The chemical problem at this site was how to cover a surface where charged side chains, exposed backbone and nonpolar patches lay side by side, much of it on loops. The target was an N-acyl amino acid synthase FeeM domain-containing protein from Chromatiaceae, and the binder was an 80-residue minibinder.

Target sequence: MVKIKIACCKEDMDHILWLRHKVYVEEEGRYGGSLSSHECIMDRYDHIPKVAHILIQDDNEPVGCIRVNAETGFGLPINDHFDYRPYLDGMISQQFQRPGRSTLMASVSMLAVRQQWRRKRQVSRELYRATAMVLQSWQVSHVIALVSLQTVSLYGRMGFLPIAGRIWLPDVQDHVIPIMAEAQVCYDWAFSKQANLIATPVQRMRSFIPARLEPRLESHSQQEVRARFG

Starting binder: MDKFFRAIQKLSEVLLKFETKNQKERADLMYKVMKAIWKNSDNSKKLEDEVDKIFSSVKFKDKEFIESIKKVLKELGLIK

The two are predicted to dock like this:
Amino acid sequence: MVKIKIACCKEDMDHILWLRHKVYVEEEGRYGGSLSSHECIMDRYDHIPKVAHILIQDDNEPVGCIRVNAETGFGLPINDHFDYRPYLDGMISQQFQRPGRSTLMASVSMLAVRQQWRRKRQVSRELYRATAMVLQSWQVSHVIALVSLQTVSLYGRMGFLPIAGRIWLPDVQDHVIPIMAEAQVCYDWAFSKQANLIATPVQRMRSFIPARLEPRLESHSQQEVRARFG
Amino acid sequence: MDKFFRAIQKLSEVLLKFETKNQKERADLMYKVMKAIWKNSDNSKKLEDEVDKIFSSVKFKDKEFIESIKKVLKELGLIK
């Protein structure tokens, strides 16, 4: 049975780091295919404020994960590689800016789906839906990512647009394409009228999403939400 | 929630408290500490040794930040 959660313990993070190595190094040959088991694919954005690690498992076997960061004073993972601000300004200027609405950027990264699950699209779809729930809970306005050439079309169907040409990342030893979306477009895709048939991990996700400095929800909800796909 | 995740949450709160200056240096230092916790969560002596090495190697001079980290680690029983 396929289950989705936001990482809430060390075991969850161990599974995520295992997935990153399995997919990026062993299956895709990234990082020169040479990282040892002691060299985890981690960076400083794994543990700073406003991060959510989404994990999907099939009968306790990790099959997919993605990381979501909302912008803080510590920046976003993409800031180390690409200056997106000119494209954000252009996107805002082309659209009527609503009064009283602020811009809050988020970044998605570290998407890893085991090879045998990629063609079924079930795992990717559920990772994207959970991502949209996290973005909505943080009231994110725009989403940006650096994605592989192989996954650009997947993100395009979810409302992301390329904003520049491909970029070589020496440490990853692969090309990426910077893409951006308005968060509302992501919500519209994720929460379509047919999406309510899938159980959501909302209660689980809220317990691990940092509050906006207003931690008034201390009561622990006992409801567990399970994603199920036939 | 396990001791590792409680540490990550409390250290994230410390990081937010110091958000205004030397932010890259603080984030990098915190990352090293959090990585050490991940590696050594079941060995308090080894964690303490690694954390001491991390703090002694920094050229960043925010003693208040470093002491805030140490306080969290001591409160959670991760170091003495």

Every structure and binding effect here was computed rather than measured, and is best read as a plausible estimate.

At the start, the binder's first helix ran from the target's Cys9 and Lys10 past His47 and Pro49 to Phe74. Its second helix reached the target's Asp14, Leu17 and the loop from Met42 to Arg44. Each step made one substitution in the incumbent, the best design so far.

Changing leucine 15 to alanine greatly weakened predicted binding. In the first helix, the leucine had rested against the target's Ile48 and Phe74, and with alanine the binder could not be placed reliably. A methyl group was probably too short to reach that nonpolar patch. Leucine stayed.

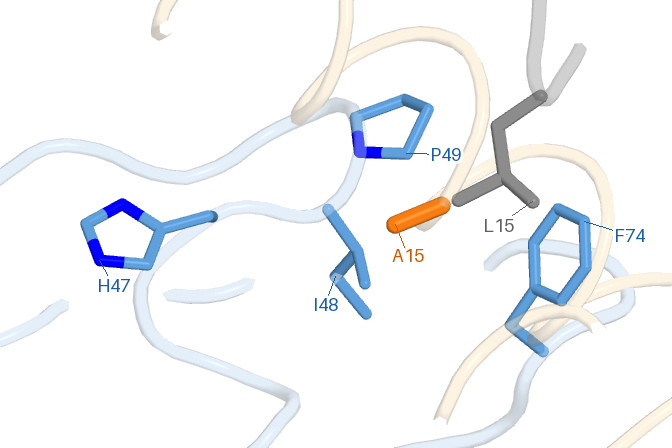
Leucine 15 (gray) to alanine (orange), overlaid on the earlier pose, with target Ile48, Pro49 and Phe74 in blue. Dashes in these pictures mark polar contacts in a single prediction; the text goes by what most predictions agree on, which may be fewer bonds.

With tryptophan 38 changed to tyrosine, the modelled complex appeared more stable than the incumbent. In the second helix, tryptophan had touched the target's Lys10, Leu17 and Cys40 and hydrogen-bonded to Asp14. Tyrosine kept all but the Cys40 contact, and the binder shifted. The smaller ring may have allowed better seating, though the contacts alone did not explain the gain. This variant became the incumbent.

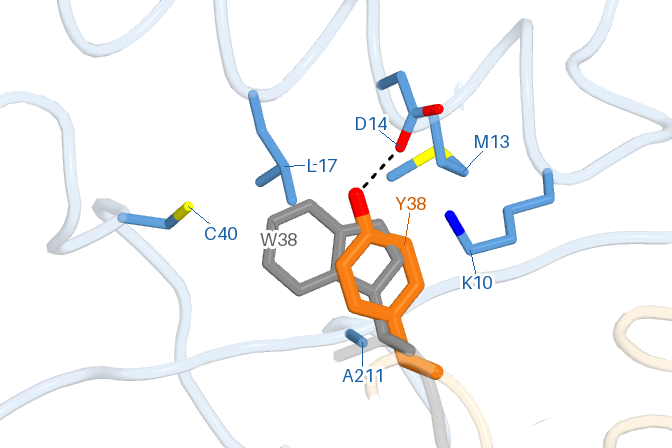
Tryptophan 38 to tyrosine, beside target Lys10, Asp14, Leu17 and Cys40.

The lysine 35 to leucine variant's predicted grip was no tighter or looser than before. This second-helix lysine had lacked a steady partner, whereas leucine met the target's Met42 as the pose shifted. The added nonpolar contact brought no evident benefit, so lysine was retained.

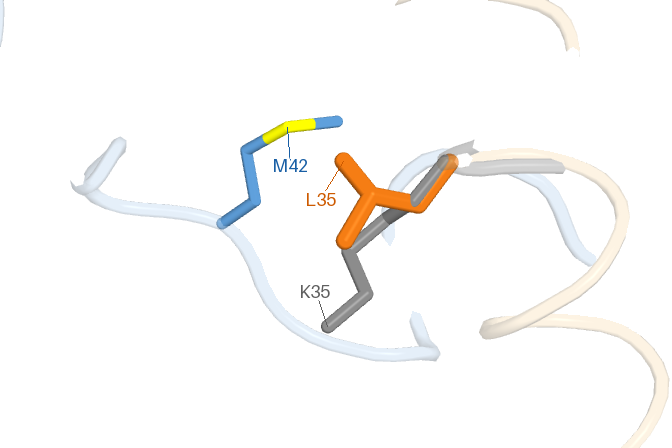
Lysine 35 to leucine near target Met42, with the old binder overlaid on the new pose.

Following the substitution of leucine 15 to valine, predicted binding was sharply reduced. The incumbent's leucine lay against target Phe74, while the variant found no dependable pose. Valine is nonpolar too, but it is shorter and branches next to the backbone, which probably cost both reach and helix stability. It was discarded.

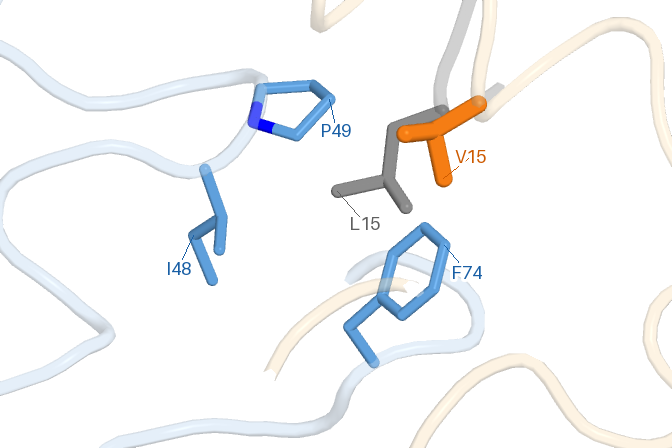
Leucine 15 to valine, overlaid on the earlier pose, with target Ile48, Pro49 and Phe74.

Computationally, the binder with phenylalanine 4 changed to leucine bound far less favorably than the incumbent. Near the start of the first helix, the ring had touched the target's Lys10 and His47, but leucine reached only Lys10. A broad, flat side chain seemed to fill this space better than a branched one, and phenylalanine was kept.

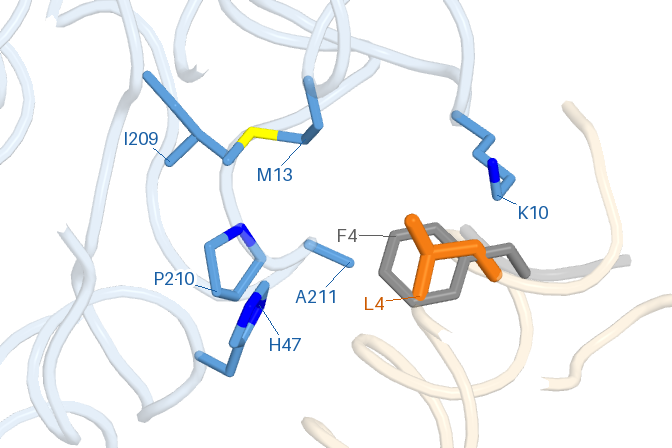
Phenylalanine 4 to leucine, beside target Lys10, Met13 and His47.

Changing tyrosine 38 to glutamine greatly weakened modelled binding. Tyrosine had leaned on the target's Lys10 and Leu17 while hydrogen-bonding to Asp14, and without it no trustworthy arrangement emerged. Glutamine can also donate hydrogen bonds, so the missing nonpolar surface was the likelier cause. Tyrosine remained.

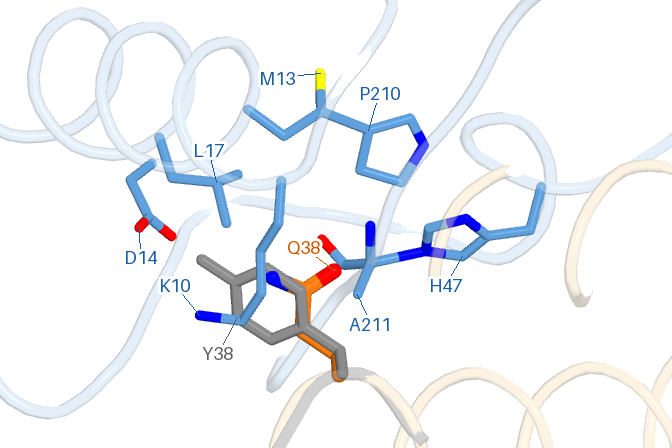
Tyrosine 38 to glutamine, overlaid on the earlier pose, with target Lys10, Asp14 and Leu17.

Carrying serine 12 to glutamine, the predicted complex appeared far more stable than the incumbent. From the middle of the first helix, serine had touched only the target's Pro49. Glutamine lay along His47, Ile48 and Pro49 and hydrogen-bonded to the backbone of His47 and Ile48. The binder moved, and its Leu15 gained contact with target Pro49. The longer side chain probably brought its amide to loop backbone that serine served poorly. The substitution was carried forward.

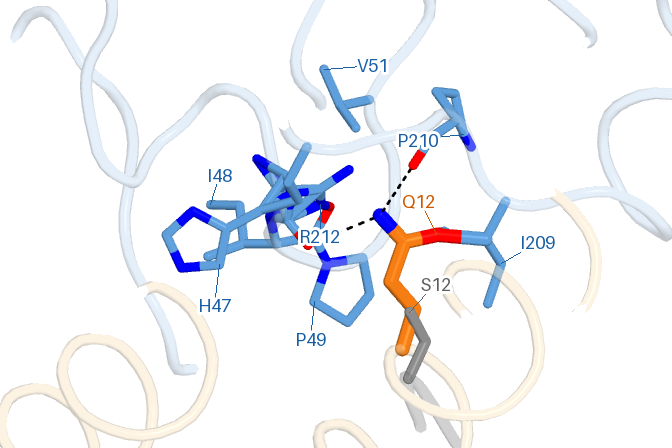
Serine 12 to glutamine, beside target His47, Ile48 and Pro49.

The isoleucine 8 to methionine variant's computed grip was tighter than before. One helical turn from the binder's Gln12, isoleucine had made no consistent contact, while methionine settled against the target's His47. The binder's Met30 also reached His47, although its Ala27 lost touch with target Phe74. A flexible, unbranched chain plausibly fitted the histidine ring better. This design took over as the incumbent.

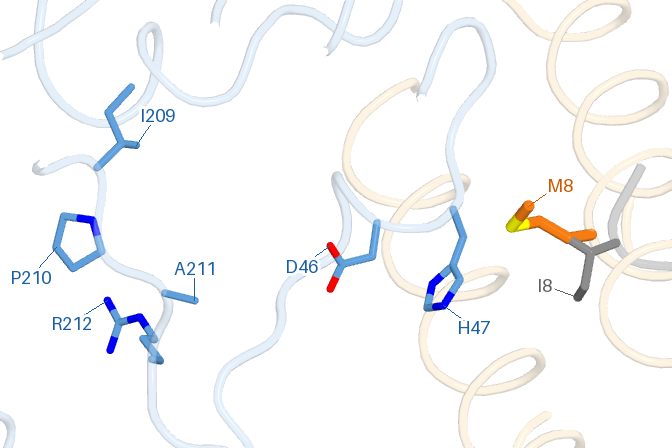
Isoleucine 8 to methionine, beside target Asp46 and His47.

After glutamate 19 was changed to glutamine, predicted binding was essentially unaltered. In the loop between the helices, glutamate had touched the target's Gly73 and Phe74 and hydrogen-bonded to the Gly73 backbone. Glutamine kept Phe74 and bonded to the Thr72 backbone instead, while the binder's Leu15 lost target Ile48. One backbone bond apparently stood in for another, and glutamate stayed.

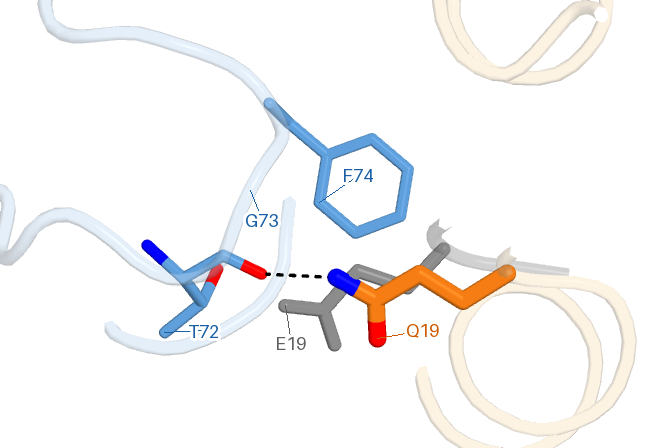
Glutamate 19 to glutamine, beside target Thr72, Gly73 and Phe74.

In the calculation, the binder carrying aspartate 28 to tyrosine bound comparably to the incumbent. This second-helix aspartate had only grazed the target's Arg44, and tyrosine found no lasting partner. The binder's Leu15 and Glu19 lost their packing against target Ile48 and Gly73, respectively, and its Tyr38 lost a hydrogen bond to target Gln222. These interactions seemed dispensable, but the substitution offered no advantage and was dropped.

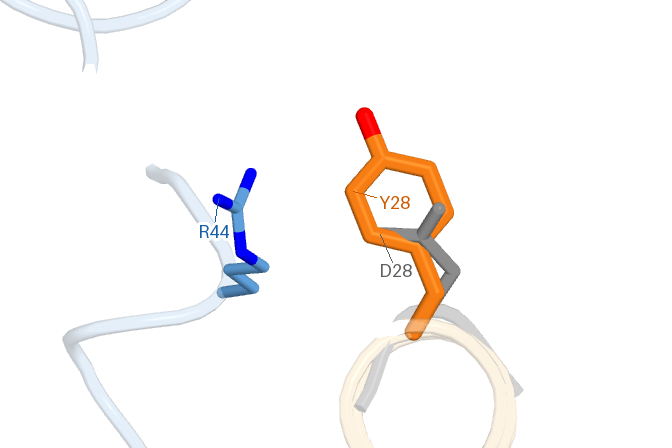
Aspartate 28 to tyrosine, near target Arg44.

Changing leucine 15 to methionine left expected binding about the same. Leucine had touched the target's Ile48, Pro49 and Phe74. Methionine held on to Pro49 and Phe74, while the binder's Glu19 stopped packing against target Gly73. Methionine presumably supplied the nonpolar reach that alanine and valine lacked. The incumbent kept its leucine.

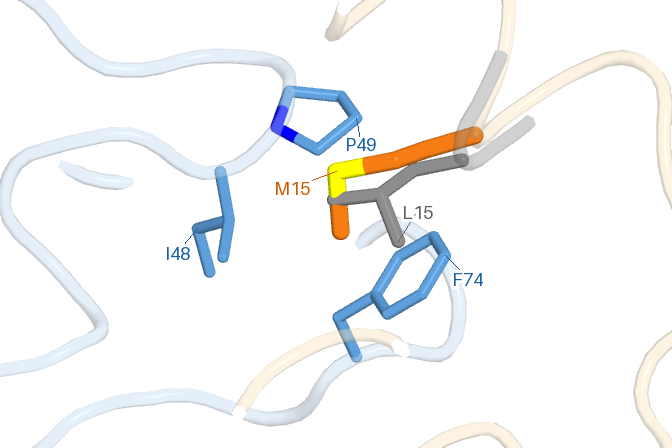
Leucine 15 to methionine, beside target Ile48, Pro49 and Phe74.

With aspartate 28 changed to glutamate, the modelled complex appeared about as stable as the incumbent. The longer acid turned a glancing contact with the target's Arg44 into packing and a salt bridge. The binder's Tyr38 gained target Ser219, and its Glu19 lost packing against target Gly73. Surface salt bridges often barely repay the cost of shedding water, which may have applied here. Aspartate was retained.

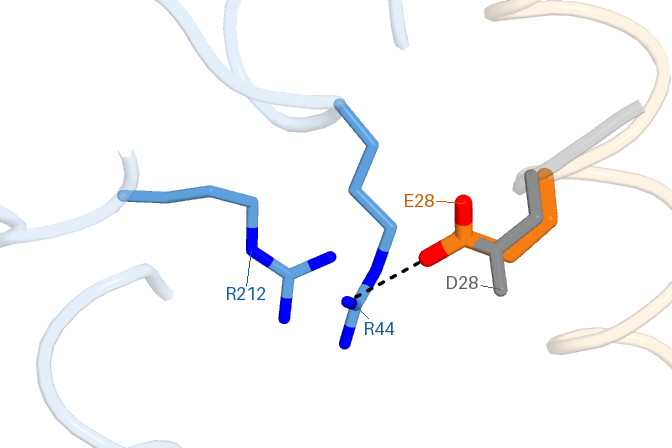
Aspartate 28 to glutamate, near target Arg44 and Arg212.

The phenylalanine 4 to arginine variant's predicted grip was much looser than before. The ring had lain against the target's Lys10, and the variant could not be positioned with any certainty. Placing a positive charge beside lysine was probably unfavorable, and arginine, like leucine, lacked the aromatic ring. Phenylalanine stayed.

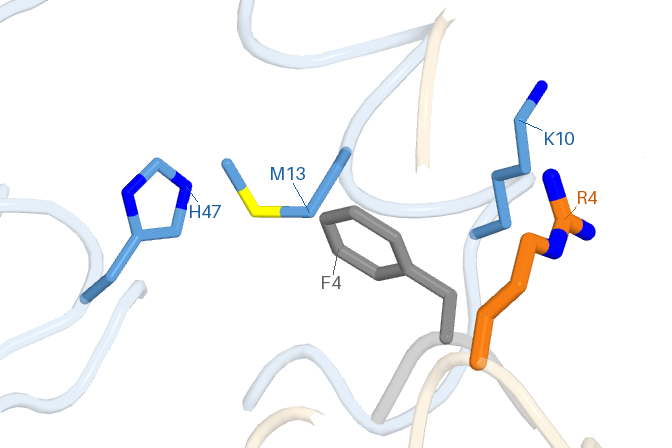
Phenylalanine 4 to arginine, overlaid on the earlier pose, with target Lys10, Met13 and His47.

Following the substitution of tyrosine 38 to methionine, computed binding was roughly unaltered. Tyrosine had touched the target's Lys10, Asp14, Leu17 and Leu217 and hydrogen-bonded to Asp14 and Gln222. Methionine kept only Leu17. This suggested that nonpolar packing mattered more here than hydrogen bonding, in line with the glutamine result, although that came from an earlier incumbent. Tyrosine was kept.

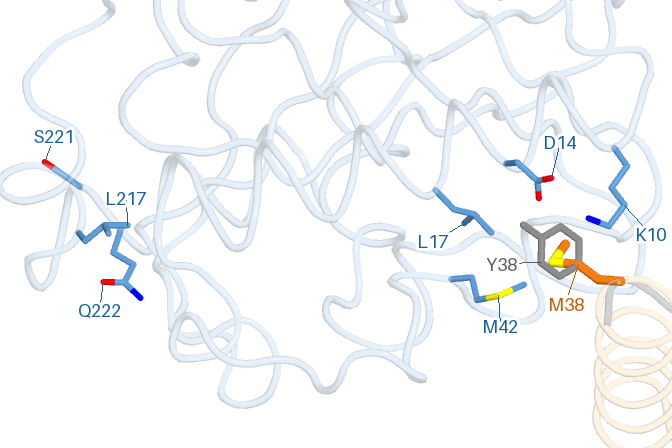
Tyrosine 38 to methionine, beside target Lys10, Asp14, Leu17, Leu217 and Gln222.

Computationally, the binder carrying leucine 15 to lysine bound far less favorably than the incumbent. Leucine had covered the target's Ile48, Pro49 and Phe74, whereas lysine yielded no reliable complex. It had the length, but burying its charge against that patch was probably too costly. The substitution was rejected.

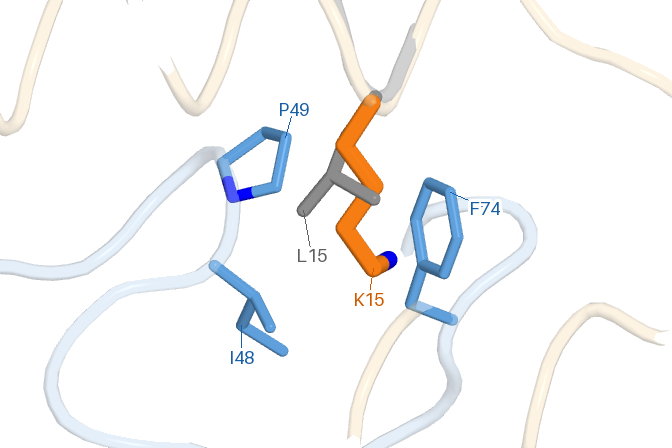
Leucine 15 to lysine, overlaid on the earlier pose, with target Ile48, Pro49 and Phe74.

The best design overall combined tryptophan 38 to tyrosine, serine 12 to glutamine and isoleucine 8 to methionine. It was predicted to bind far better than the starting binder, through a confidently modelled interface.

Final binder: MDKFFRAMQKLQEVLLKFETKNQKERADLMYKVMKAIYKNSDNSKKLEDEVDKIFSSVKFKDKEFIESIKKVLKELGLIK

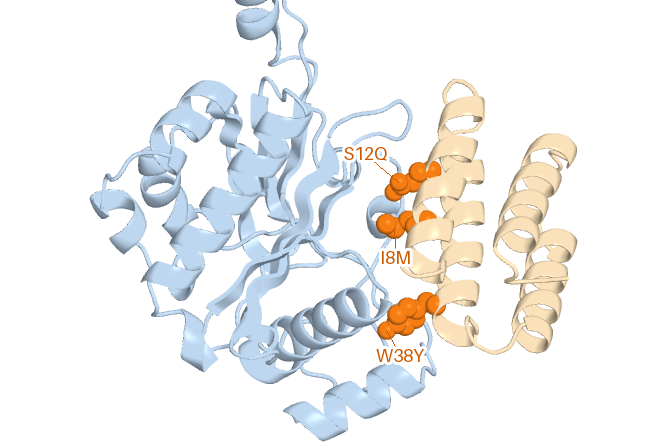
The final complex, with the target pale blue, the binder pale orange and its substituted Met8, Gln12 and Tyr38 as orange spheres.

The predictions favored a close fit to the target's His47 to Pro49 stretch, with glutamine at binder position 12 bonding to backbone and methionine at 8 against the histidine. They also favored phenylalanine at 4 beside target Lys10, leucine or methionine at 15 against target Pro49 and Phe74, and tyrosine or methionine at 38 against target Leu17. The binder's Phe5 and Tyr31 made broad contacts but were never varied, and the substitutions tried at 19, 28 and 35 gained nothing. What the predictions disfavored most was a short or positively charged side chain at 15, leucine or arginine in place of the ring at 4, and glutamine in place of nonpolar bulk at 38.